# Editing a nanobody against a beta-hydroxyacyl-ACP dehydratase

Target, beta-hydroxyacyl-ACP dehydratase from Nitrospina sp.: MKYSTQIDLSHPSLKGHFPGQPIVPGVVILDEMIKAFRKERGHHCKIQKIPSVKFLLPLEPGAQIEFIFDIANNLVRFTGKCGEKNIMLGQLEYSIAP

Starting nanobody, numbered sequentially along the chain: QVQLVETGGGLVQAGGSLRLSCATSGFSSNTFMVGWYRQAPGKERELVASIIRSGLIDYADSVKGRFTISRDNAKNTISLEMNSLKPDDTAVYYCNIIEVDYTLKNNWGQGTQVTVSS

All structures and binding outcomes here were computed, and none was measured in an experiment.

## Design 1: M33Y, L56K, V100F

In the starting binder, the first parent sequence, M33 had no stable target contact, L56 lay against target R38, and V100 against target F55.

M33Y, L56K and V100F together were predicted to strongly disfavor binding. No reliable bound structure emerged, and the edits were dropped. Lysine may have been repelled by R38, or the new rings may have crowded the interface.

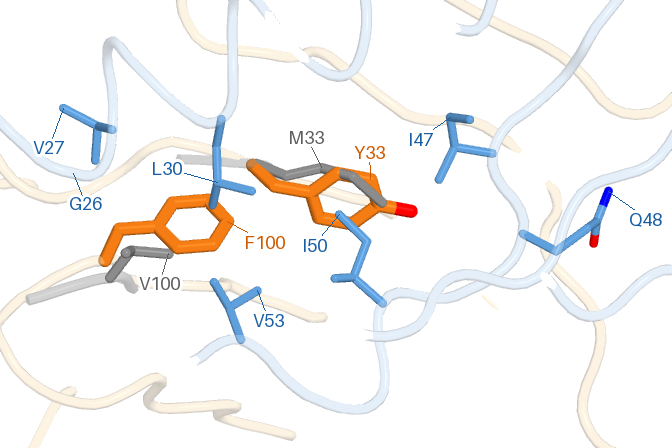
V100F and M33Y overlaid on the parent's pose near target V27, L30, I50 and V53, with old side chains gray, new ones orange and target residues blue. Throughout, dashed lines are the polar contacts of just the one model drawn; the text goes by what most predictions agree on, which may be fewer bonds.

## Design 2: R53K, S54E, D101S

Binder R53 rested on target V27 and D31, forming a salt bridge with the latter. Binder S54 grazed D31, and D101 grazed target F55.

The computed binding call was a large loss, with no dependable placement on the target. Lysine keeps arginine's charge but not its flat hydrogen-bonding group, and glutamate put a negative charge near target D31. Either could have contributed.

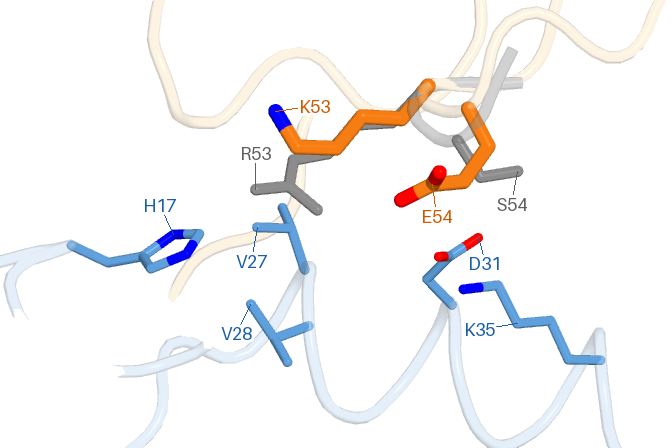
R53K and S54E near target V27, V28, D31 and K35.

## Design 3: F32W, L104V

Binder F32 sat among target V27, L30, D31, I34 and I50, while binder L104 leaned on target I50 and V53.

Incorporating F32W and L104V was expected to reduce affinity sharply, and the bound arrangement became uncertain. Both edits kept hydrophobic character, so fit was the likelier problem: tryptophan may have been too large, or valine too short.

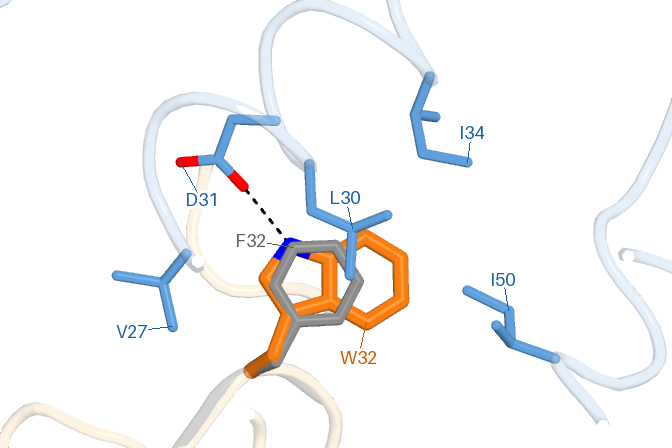
F32W among target V27, L30, D31, I34 and I50.

## Design 4: R53L, D58N, L104A

Binder R53 paired with target D31, and L104 covered target I50 and V53. Binder D58 formed a salt bridge with target R38 and lay against K46.

Predicted binding was far worse than that of the parent sequence, with no trustworthy complex. The edits removed the charges behind two salt bridges and most of a hydrophobic side chain, and their effects could not be separated.

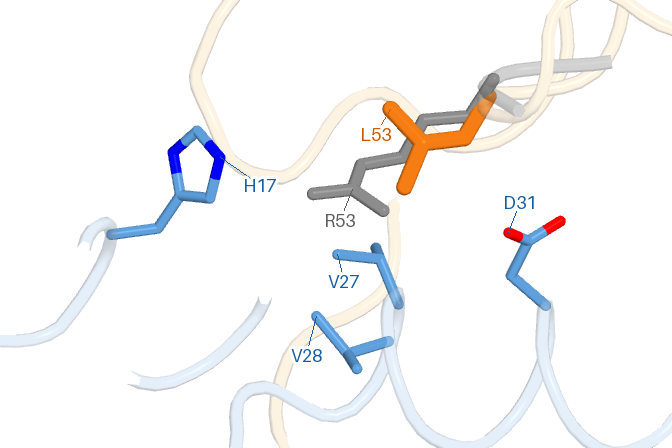
R53L near target V27, V28 and D31.

## Design 5: S54Y, V100R, Y102N

Binder S54 skimmed target D31, V100 contacted target F55, and Y102 made a backbone-to-backbone hydrogen bond with F55.

These edits were predicted to disfavor binding heavily, leaving the binder's position unresolved. Arginine and asparagine made the binder's CDR3 loop more polar where it faced a phenylalanine, a plausible mismatch.

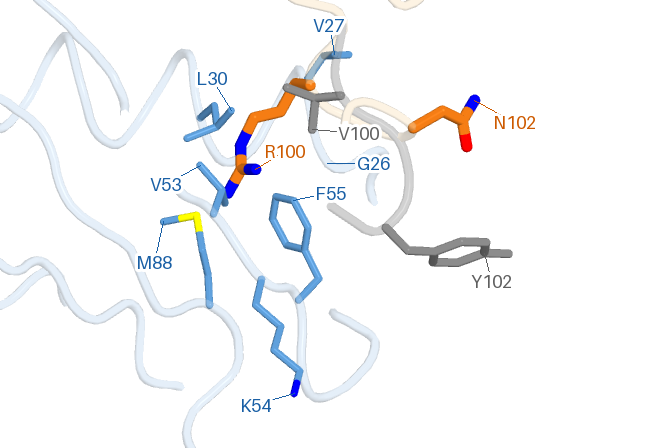
V100R and Y102N overlaid on the parent's pose near target G26, V27, V53 and F55.

## Design 6: F32P, D58L

Binder F32 covered the largely hydrophobic patch around target L30 and I34, and binder D58 paired with target R38.

The predicted call was a severe loss, and no credible complex formed. Proline offers little of phenylalanine's surface and constrains the backbone, while leucine cannot form a salt bridge. Either might have sufficed.

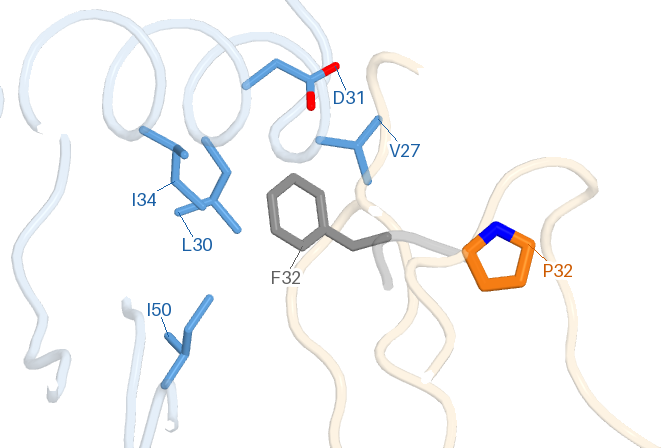
F32P overlaid on the parent's pose among target V27, L30, D31, I34 and I50.

## Design 7: F32L, Y59L, N106Y

Binder F32 reached target V27, L30, D31, I34 and I50. The backbone of binder Y59 hydrogen-bonded to target K46, and binder N106 brushed target I50.

Incorporating the three edits was expected to reduce affinity. Binder L32 kept the old contacts except I50, L59 only grazed K46, and binder R53 lost its salt bridge. Binder Y106 gained packing and a hydrogen bond to the backbone of target I50, and D58 bonded to the backbone of target I47. These gains apparently did not cover the losses, and the parent sequence stayed.

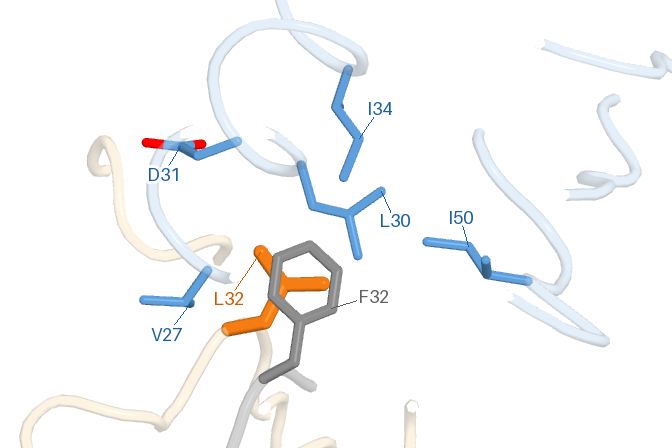
F32L among target V27, L30, D31, I34 and I50.

## Design 8: S54T, D58H, N106Y

Binder S54 and N106 lightly touched target D31 and I50, respectively, while D58 engaged target R38 and K46.

Modelled binding fell far below that of the parent sequence, without a well-defined complex. N106Y had allowed one in design 7, so suspicion fell more on the other edits, particularly the loss of D58's negative charge beside two basic residues.

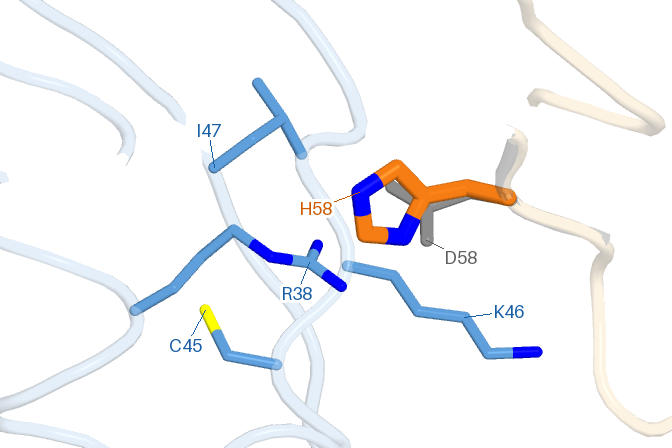
D58H overlaid on the parent's pose near target R38, K46 and I47.

## Design 9: S29D, L104F

Binder S29 grazed target V27, and binder L104 rested on target I50 and V53.

The pair was predicted to disfavor binding and was not kept. Binder D29 met target H17, F104 added target S52, and V100 reached target G26. However, binder F32 lost target V27 and I34, and Y102 lost its backbone bond to target F55. The larger ring may have shifted the binder, trading established contacts for new ones.

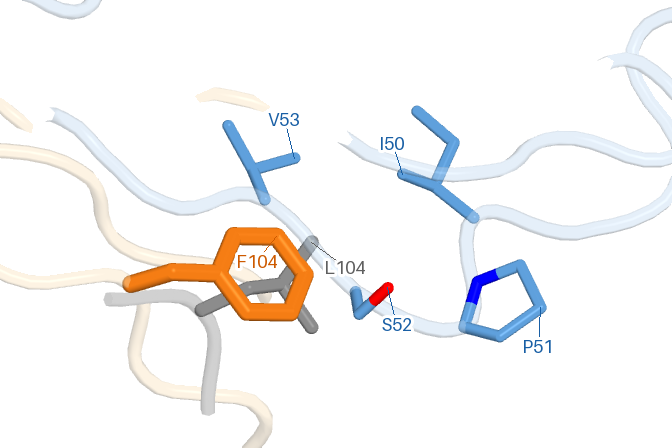
L104F near target I50, P51, S52 and V53.

## Design 10: S29A, D58F

Binder S29 made only slight contact with target V27, whereas D58 held the salt bridge to target R38.

The computed call was a steep loss, with no convincing bound structure. S29A was a small change at a marginal contact, so replacing the D58 carboxylate with an uncharged ring seemed the likelier cause.

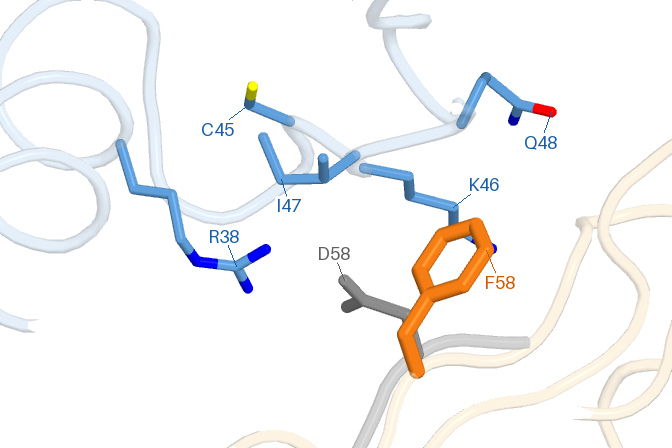
D58F overlaid on the parent's pose near target R38, K46, I47 and Q48.

## Design 11: Y102M, T103Y

Binder Y102 bonded to target F55 through their backbones, and binder T103 just reached target V53.

Incorporating Y102M and T103Y was expected to leave affinity about the same, so the parent sequence remained. Binder M102 kept the bond, and Y103 still only skimmed V53. A backbone bond can survive a side-chain swap, which probably explained the tolerance.

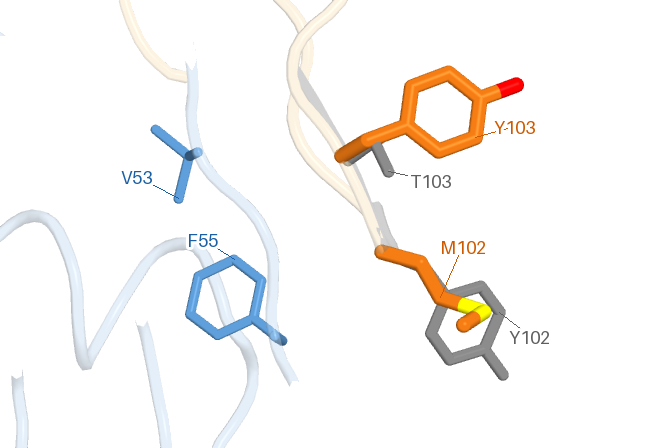
Y102M and T103Y near target V53 and F55.

## Design 12: I52L, Y102W

Binder I52 grazed target D31 and I34, and binder Y102 had its backbone bond to target F55.

Predicted binding was better than that of the parent sequence. Binder L52 settled against target I34, W102 kept the bond while adding contact with target F55 and P58, and L104 reached target S52. Tryptophan's broad ring suits aromatic and proline surfaces, though I52L may have shared the credit. This design became the parent sequence.

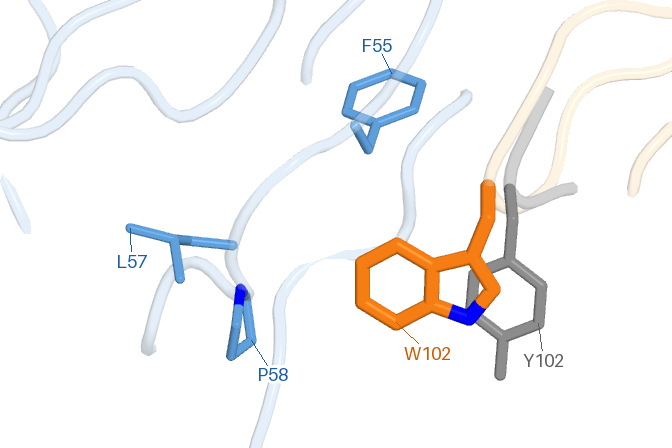
Y102W near target F55, L57 and P58.

## Design 13: D58Y, I98L, T103M

Binder D58 engaged target R38 and K46, I98 had no lasting target contact, and T103 brushed target V53 and K54.

The edits were predicted to disfavor binding greatly, and the binder could not be placed reliably. Position 103 had accepted a larger residue in design 11, so losing the D58 charge was again the leading explanation, although I98L could have altered the loop.

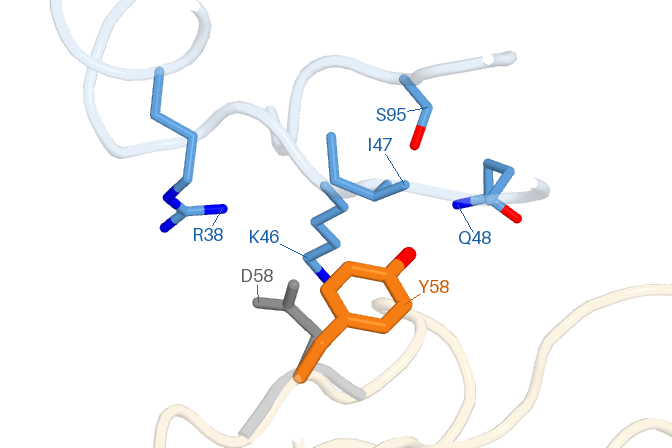
D58Y overlaid on the parent's pose near target R38, K46, I47 and Q48.

## Design 14: L52Y, S54Y, Y59Q

Binder L52 lay against target I34, S54 skimmed target D31, and the Y59 backbone bonded to target K46.

The predicted call was a gain, and this design became the parent sequence. Binder Y54 pressed against target D31, R53 added packing there, Q59 kept the backbone bond, and D58 gained one to the backbone of target I47. Binder Y52 only brushed target R38 and I47, while F32 lost target I50 and L104 lost target S52.

Fuller coverage of D31 may have outweighed those losses, though no edit was isolated. S54Y had also appeared in design 5, which suggested that its companions caused the loss there.

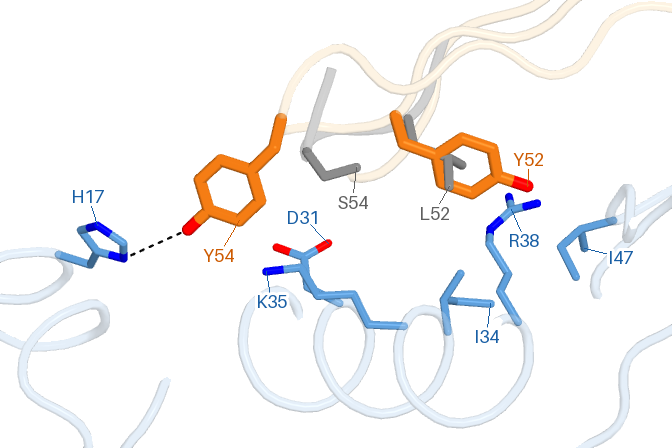
L52Y and S54Y near target D31, I34, R38 and I47.

## Design 15: S29G, T31Y, R53K

Binder S29 grazed target V27, and binder T31 had no consistent contact. Binder R53 lay on target V27 and paired with target D31.

Incorporating these edits was expected to cut affinity drastically, and no reliable complex remained. R53K had also featured in design 2, hinting that positive charge alone could not replace arginine, although the other edits may have disturbed CDR1.

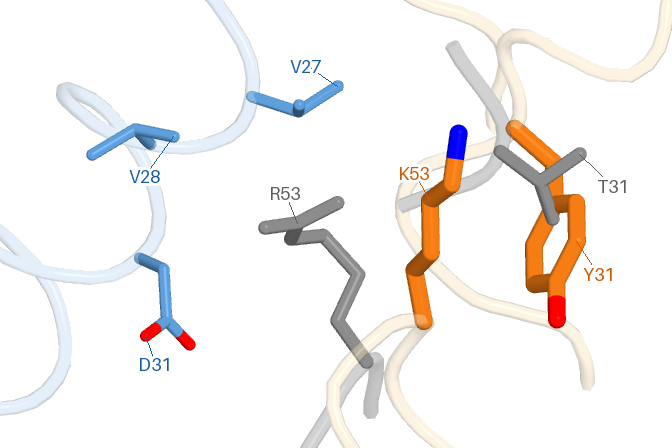
R53K and T31Y near target V27, V28 and D31.

## Design 16: S29R, D58W, W102V

Binder S29 skimmed target V27, and D58 engaged target R38, K46 and I47. Binder W102 bonded to the backbone of target F55 and covered F55, L57 and P58.

Computed binding was much worse than that of the parent sequence, with the placement in doubt, so the edits were discarded. Removing both the D58 charge and the W102 ring probably weakened two separate parts of the interface.

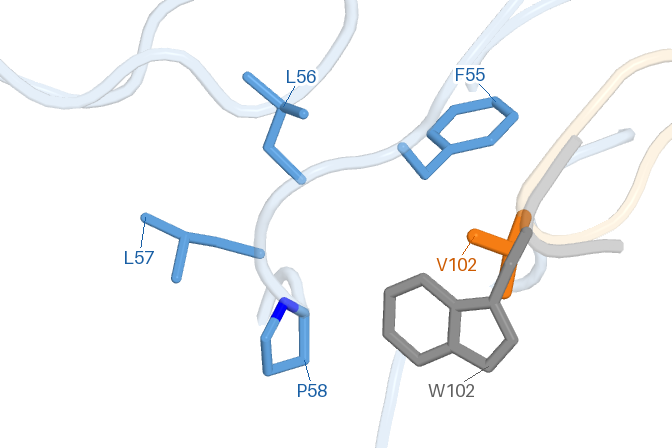
W102V overlaid on the parent's pose near target F55, L57 and P58.

## What the target wants from a binder

Design 14 was the best overall, carrying I52Y, S54Y, Y59Q and Y102W relative to the start. Its predicted binding was far better than the starting nanobody's, and its interface was modelled with confidence.

Final sequence: QVQLVETGGGLVQAGGSLRLSCATSGFSSNTFMVGWYRQAPGKERELVASIYRYGLIDQADSVKGRFTISRDNAKNTISLEMNSLKPDDTAVYYCNIIEVDWTLKNNWGQGTQVTVSS

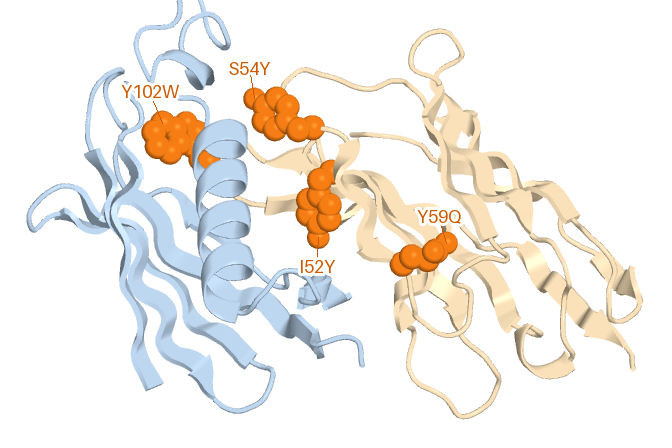
The final complex, with the target pale blue, the binder pale orange and side chains that differ from the start as orange spheres.

The predictions favored complementary charges: binder R53 against target D31, D58 against target R38, and D61, which was never varied, against target K46. Every design that replaced R53 or D58 suffered a large predicted loss, although each also carried other edits.

They also favored well-fitted hydrophobic side chains: binder F32 on target V27, L30 and I34, V100 on target G26 and F55, and L104 on target I50 and V53. Large aromatics at binder 54 and 102 accompanied the predicted gains, covering target D31 and the F55, L57 and P58 surface. Hydrogen bonds involving backbone atoms completed the interface, linking binder Y37, D58, Q59, W102 and L104 to target Q48, I47, K46, F55 and V53, respectively.

The predictions argued against removing the paired charges, substituting lysine for binder R53, resizing binder F32, V100 or L104, or making CDR3 more polar opposite target F55. They left more room for edits at binder 52, 54, 59 and 102, where the starting side chains contributed little direct contact.